The target was a DUF402 domain-containing protein from Chloroflexota, and the sequence used may represent a single domain of it.

Target sequence: MYPLGNILSGEWQRSAAFKDYRTEALTNIVVERATWQALETPVAIADTTIADQGYVWLRFWLLEEETLIEKYYDAQGQSIGYYVPISMPLKRRGEQLETYSLLLALWLQPDDRVTVLHEEPFEAAVAAGDITPVEAEHAEFRIRELTAVLAKKQFPPALVRNFEIDL

Its binding site took in the N-terminal segment (M1 to L4), a group of largely nonpolar strand residues (W36, V43, I45, I50, W57, Y72 and Y83) together with the acidic E70, and a loop and helix stretch running from H118 to D130.

The starting design, a 64-residue minibinder, had this sequence: GLTEKQKERLYKANDRVFKEMMAKAKTERQREQARRGYAMAQEFINNGIKESAIQFFLLRLALD

Predicted complex (target, then binder):
């Protein structure tokens, strides 16, 4: 799960965990790509491995939709699923893009299953005062909004769903 | 819940990530993020949040 707080574009470039970092700027969309190097321990969402040696992560900054989407591929280039962090609206910060993670996320699988992730950590953060009532209300609104477009099969956008990688 | 061995591994991982973030930090904002991330991971471990979720959280902290 993303930590509570800022997410900034470009941070993958400096991480030793990744290789082959690159970006692509499209109209109202910035795409980041990086390839995982060997991890000490594979990382999973539920029982699905999403990070291991040779796995490819994409991150889409959808400026018009004000939404961040990550798309994961295994080492053979097969799409694994989409991780959609629930966050405050996207902002430009100089040459970087920025958002603010609120812990909650959606996990979207290739068979159209949708799972809300990180509810227990989110509730704990609200109870501790680390997430304000205004931020909590925004997070709940975003879940309802995204769930509605998912029910209409309008999310993820076709550009994200059809994005290809070369290994 | 988490087993005692799982908690021990996660506490050590949190300590390592925190030390790395603080060593790299150049701004007070970055130091605040490191301290906040550390405190949240401690709470998640103490509350028995799934190990895979905490590992994913720590992975994200280390990427910053």

It faced the site mainly through helices 2 and 3 and the loop between them. All structures and binding outcomes were computed, and none was measured. Each variant was made from, and compared with, the baseline, meaning the best design up to that point.

Introducing F44W/F56R brought a decline in predicted binding. Binder F44 had rested against target M1 and P121, while F56, in helix 3, lay among target M1, V43, I45, I50, W57 and Y83. The variant could not be placed reliably on the target. A charged arginine in such nonpolar surroundings was a plausible cause, although the bulkier tryptophan may also have contributed.

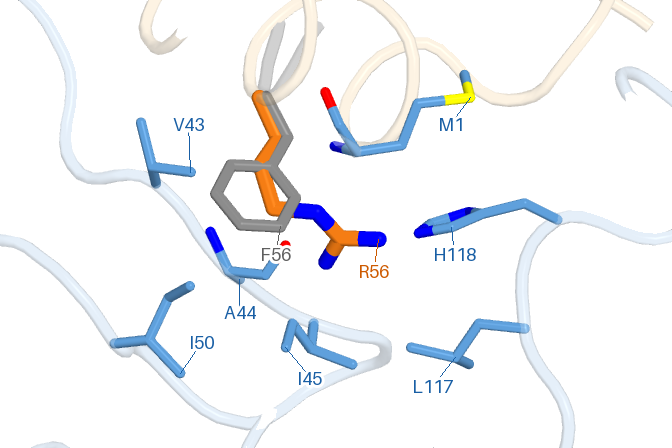
F56R overlaid on the baseline pose near target V43, I45 and I50, with the old side chain gray, the new one orange and target residues blue. In every panel, a dashed line is a polar contact in that particular model; the description keeps to bonds found in a majority of the models.

The predicted effect of R16N/M40L was to weaken binding. Binder R16, in helix 1, had formed a salt bridge with target E40, and M40, in helix 2, had leaned on target L4 and L103. No dependable binding mode emerged. Asparagine lacks the charge for that bridge, and leucine is shorter and less flexible than methionine, so either mutation could have been responsible.

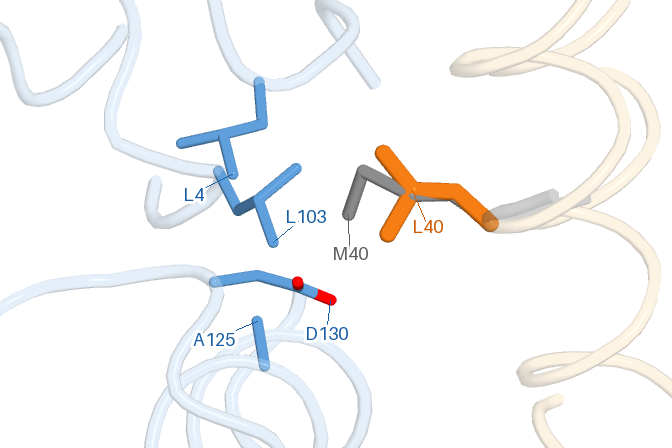
M40L with target L4, L103, A125 and D130.

The complex bearing F56Y/F57T was predicted to be looser than the baseline complex. The pair added a hydroxyl to the largely nonpolar surroundings of binder position 56 and removed the neighboring ring, which had contacted target M1 and P3. The binder's placement became uncertain, so poorer hydrophobic packing along helix 3 remained an inference.

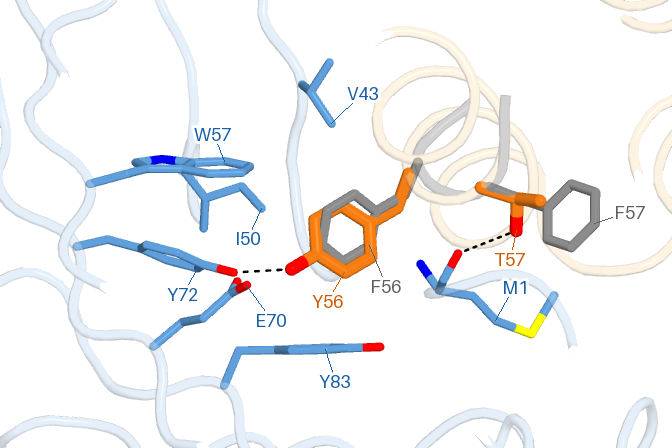
F56Y/F57T with target M1, V43, I50, W57 and Y83.

For S52I, the computed binding outlook was negative. Binder S52, in helix 3, had only grazed target A44. A larger, branched side chain may have lacked room there, but the modelled complex was too uncertain to show this.

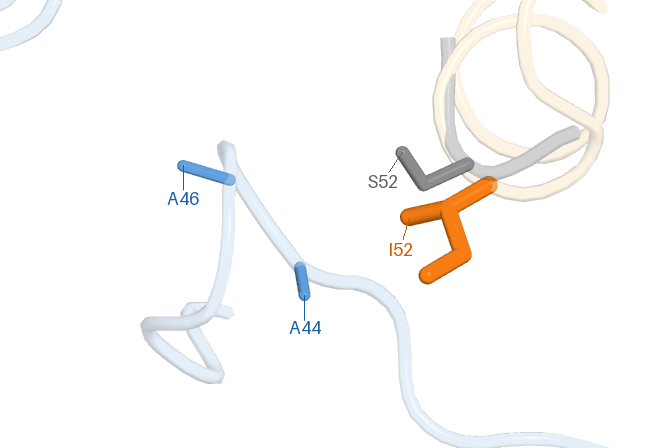
S52I overlaid on the baseline pose beside target A44 and A46.

R29W/R60Y yielded a binder predicted to hold the target more loosely. Binder R29, in helix 2, had sat near the like-charged target R93. Binder R60, in helix 3, had formed a salt bridge with target E70, hydrogen-bonded to Y2 and Y72, and lain against Y2, P3 and W57. The variant had no well-defined pose. Tyrosine cannot supply the charge that paired with target E70, which offered a likely explanation, though the mutations were not separated.

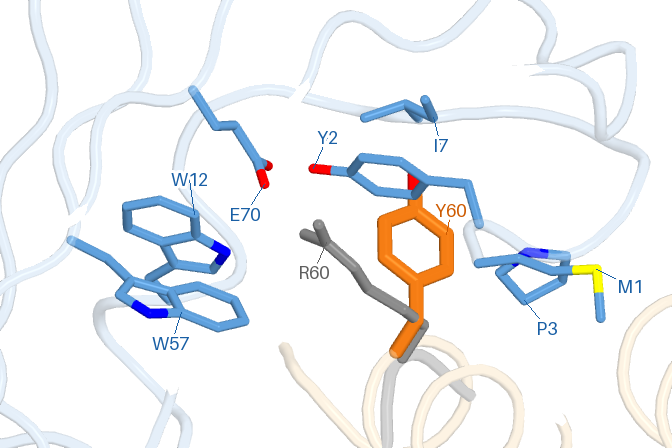
R60Y overlaid on the baseline pose among target Y2, P3, W57 and E70.

Introducing R29K/N47L gave an improvement in predicted binding. Both positions lie in helix 2. Binder K29 made no persistent contact, whereas the arginine had approached target R93, and binder L47 brushed target E120 and A124, whereas the asparagine had engaged nothing consistently. These small differences did not establish which mutation mattered. Both were carried into the new baseline.

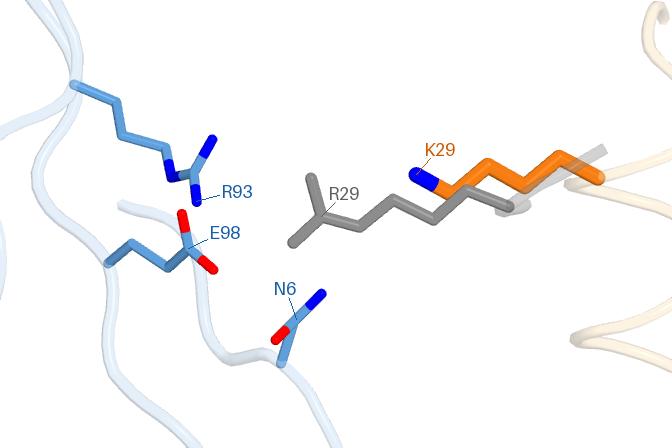
R29K with target N6, R93 and E98.

What E43R/A53T did in the model was strengthen binding. Binder E43, in helix 2, had lacked a stable partner, while the arginine formed a salt bridge with target D130. In helix 3, position 53 exchanged light contact with target M1 and H118 for light contact with H118 and P121. Binder F56 gained packing against target H118, binder F44 and F56 lost it with target M1, and binder M40 lost it with target L103. Removing an acidic side chain near target D130 may have helped, as may the repacking. Both mutations were kept.

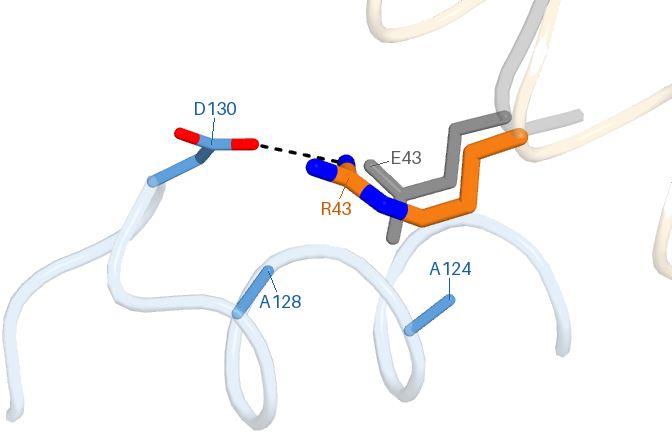
E43R with target A124, A128 and D130.

With L47Y/R60K, the complex was predicted to be far looser than the baseline. Binder Y47 lost the leucine's faint contact with target A124. Binder K60 kept the salt bridge to target E70 and hydrogen-bonded to Y72, but its packing shifted from target Y2 to M1 and Y83. Lysine lacks arginine's flat guanidinium group, so positive charge alone may have been insufficient among these aromatic rings.

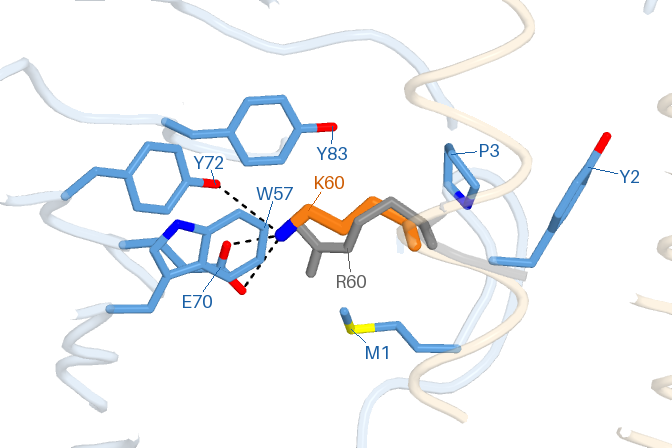
R60K with target Y2, W57, E70, Y72 and Y83.

The predicted outlook for K29R/D64Q was neutral, and the baseline was retained. Binder R29 again approached target R93. At the binder's C-terminus, glutamine removed a negative charge near target E11 and hydrogen-bonded to the backbone of target N6 in place of M1. Binder R60 also lost its packing against target P3. These changes were either minor or offset one another.

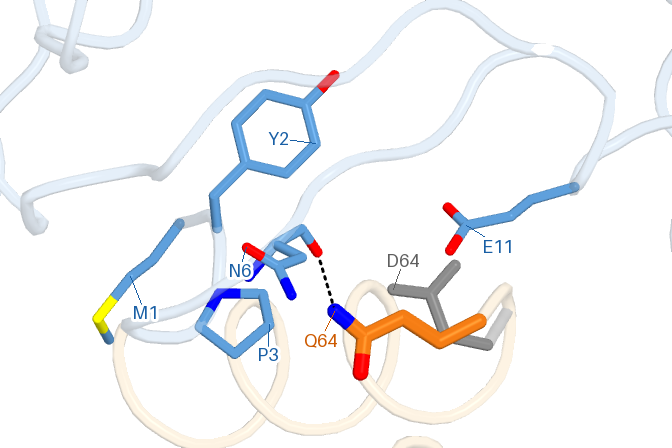
D64Q with target M1, N6 and E11.

A41M, applied to the baseline, yielded a tighter predicted binder and was carried forward. Neither alanine nor methionine at this helix 2 position made lasting contact with the target, so direct contacts did not explain the gain. Target P3 now lay against binder L61 instead of binder R60, suggesting that the larger side chain acted indirectly, perhaps by adjusting how the binder's helices sat together.

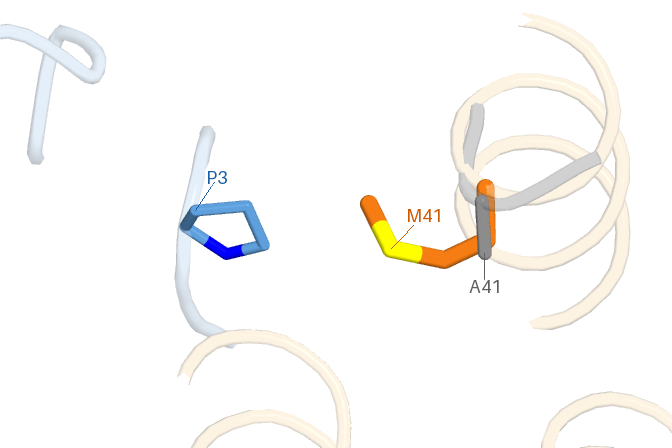
A41M with target P3.

Introducing R60M/L63F led to a decline in predicted binding. Methionine at binder position 60 still contacted target Y2 and W57 and avoided the like charge of target R59, but it gave up the salt bridge to E70 and the hydrogen bonds to Y2 and Y72. Binder F63, at the end of helix 3, retained the leucine's contacts with target F18 and W36 and added W57. The extra packing apparently did not compensate for the lost polar interactions.

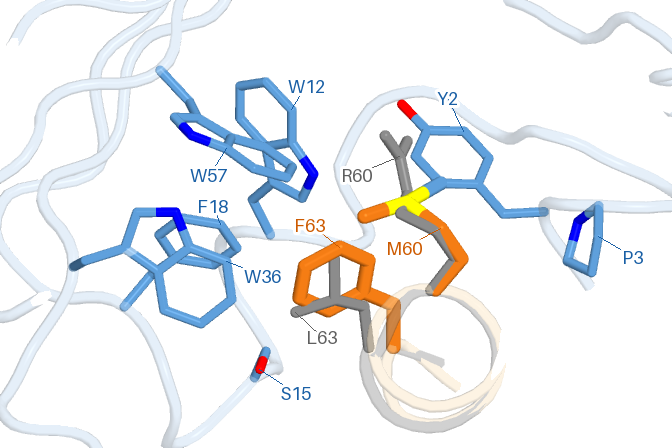
R60M/L63F with target Y2, F18, W36 and W57.

K29R alone left predicted binding essentially as it was and was not adopted. The lysine had no regular partner, and the arginine merely skimmed target N6. This suggested that the earlier gain from R29K/N47L owed more to the leucine, although the baseline had changed in between.

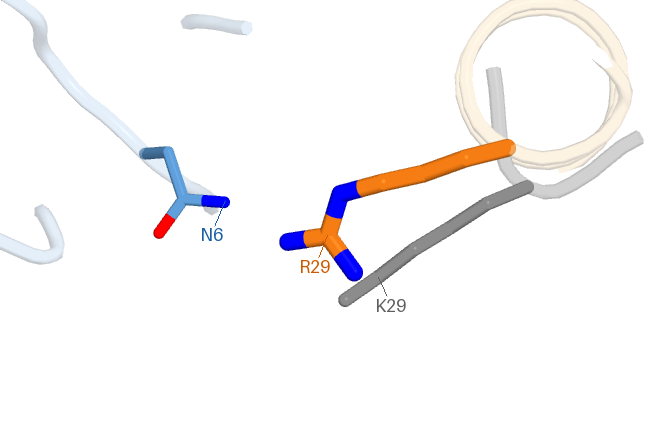
K29R beside target N6.

The complex formed with F56I/R60L was predicted to be much looser. Binder F56 had contacted target V43, I45, I50, Y83 and H118, of which isoleucine reached only I45. Binder L60 lay against target M1, Y2 and P3 but made none of the arginine's polar bonds. An underfilled hydrophobic pocket and the lost pairing with target E70 probably both contributed.

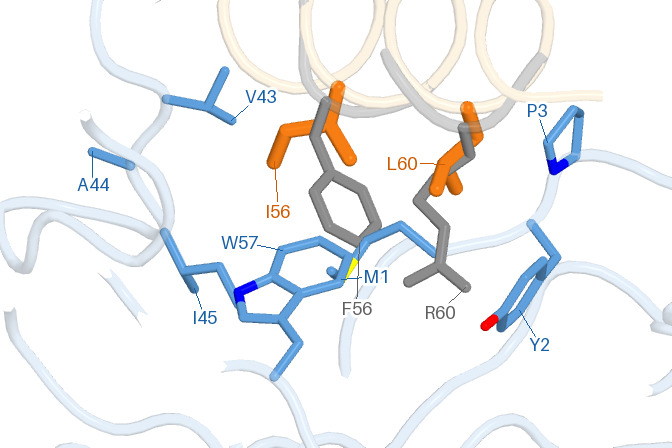
F56I/R60L with target M1, Y2, P3, V43 and I45.

For D64Q alone, the modelled outlook was neutral, and the baseline stood. The aspartate had made glancing contact with target E11, and the glutamine was similarly tentative with target M1, Y2, N6 and E11. The side-chain charge of the binder's last residue appeared to matter little.

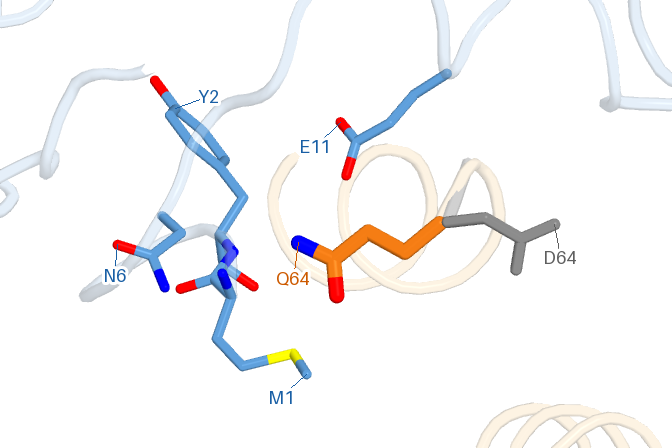
D64Q with target M1, Y2, N6 and E11.

I49T/L59Y produced a far looser binder in the prediction. Binder I49, in the loop before helix 3, had covered target E120 and P121, whereas threonine kept only P121. Binder L59 had nestled against target W36, V43 and W57, whereas tyrosine kept only V43. Binder F56 also lost contact with target V43, and binder R60 its hydrogen bond to target Y72. Both replacements were more polar and apparently fitted less well, and the larger tyrosine may have displaced helix 3.

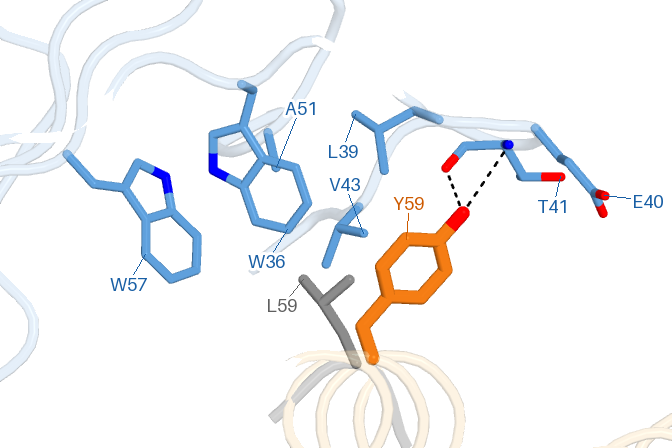
L59Y with target W36, V43 and W57.

Introducing L47Y/L61I gave no appreciable shift in predicted binding, and neither mutation was kept. Binder Y47 settled against target A124, and I61 preserved the contacts with target Y2 and P3 while adding a hydrogen bond between its backbone and that of target M1. Binder Q33, F44 and R60 gained contacts with target Y2, L103 and Y83, respectively, but R60 drew away from target W57, R59 and Y72. The tolerance of tyrosine here pointed to lysine as the likelier liability in L47Y/R60K.

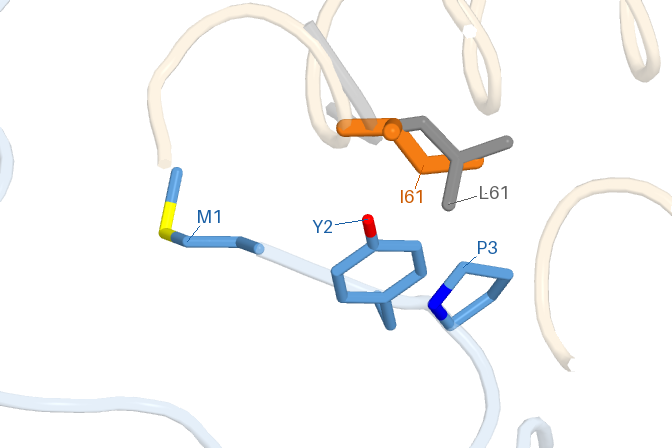
L61I with target M1, Y2 and P3.

The computed effect of Q33N/F57Y was to weaken binding sharply. Binder position 33, in helix 2, traded marginal contact with target M1 and N6 for marginal contact with Y2. Binder Y57 met the same target residues as the phenylalanine: P3, L103, H118 and P121. The contacts therefore did not account for the drop. Burying a hydroxyl could have been costly, but an effect of Q33N was not excluded.

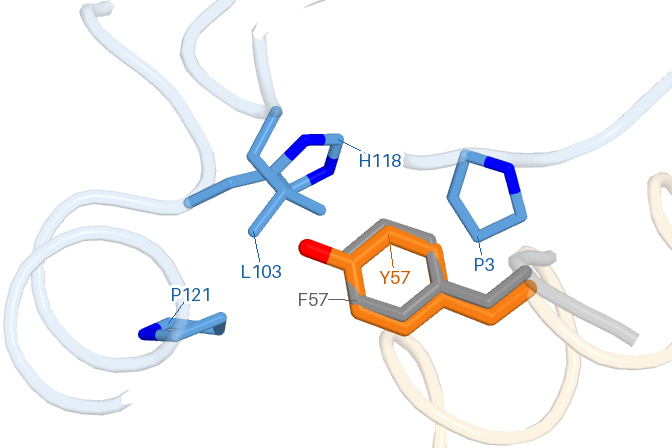
F57Y among target P3, L103, H118 and P121.

The complex bearing L47F/F57L was predicted to be far looser than the baseline. Binder F47 pressed against target A124, and L57 still reached target P3, L103, H118 and P121, so neither position lost a partner. Since an aromatic residue had been tolerated at binder position 47, the more probable cause was that leucine filled the space at position 57 less completely than a flat ring.

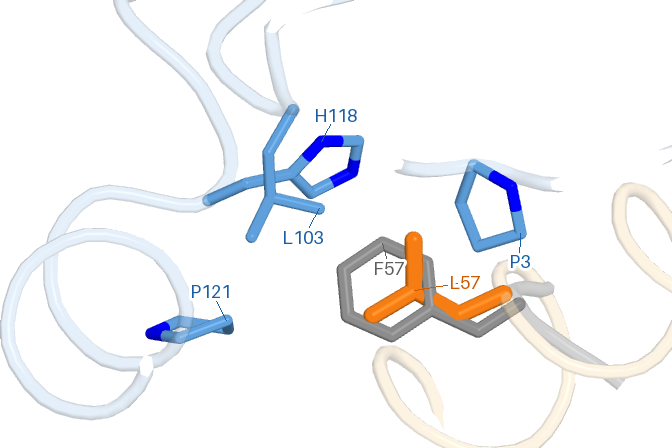
F57L among target P3, L103, H118 and P121.

The predicted outlook for R43N was neutral, leaving the baseline in place. Binder R43 had lain against target A128 and paired with D130, while asparagine only skirted target A124 and A128. Binder L59 also lost contact with target W57. The salt bridge thus appeared dispensable, and the gain from E43R/A53T may have come from removing the glutamate, adding the threonine, or both.

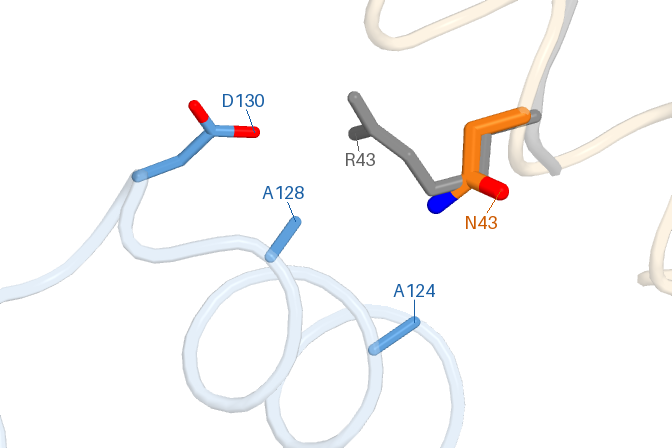
R43N with target A124, A128 and D130.

The best design overall carried R29K/A41M/E43R/N47L/A53T. Its interface was modelled with confidence, and it was predicted to bind far better than the starting design.

Final sequence: GLTEKQKERLYKANDRVFKEMMAKAKTEKQREQARRGYAMMQRFINLGIKESTIQFFLLRLALD

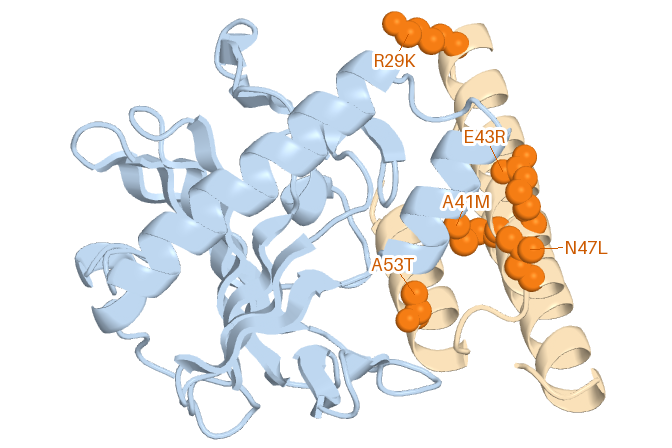
The whole final complex, with the target pale blue, the binder pale orange and the side chains that differ from the start as orange spheres.

Taken together, the predictions favored a binder anchored by helix 3. They preferred phenylalanine at binder position 56, against target V43, I45, I50, Y83 and H118, and phenylalanine at 57, against target P3, L103, H118 and P121. At binder position 60 they preferred arginine, which paired with target E70 while engaging the surrounding aromatic residues. Aliphatic side chains completed the interface, with binder L59 and L63 around target W36, leucine or isoleucine at 61 against target Y2 and P3, and binder I49 over target E120 and P121. In helix 2, binder M40 and F44 covered target L4 and P121.

The predicted gains arose outside this core, in designs with methionine at binder position 41, leucine at 47, threonine at 53 and a non-acidic residue at 43, while positions 29 and 64 tolerated conservative changes. The predictions disfavored isoleucine in place of the small S52, more polar residues at 49 and 59, charged, hydroxylated or smaller substitutes for the helix 3 phenylalanines, and every tested replacement of R60, including lysine. Most of these mutations were made in pairs, so the preferences at individual positions remained inferences.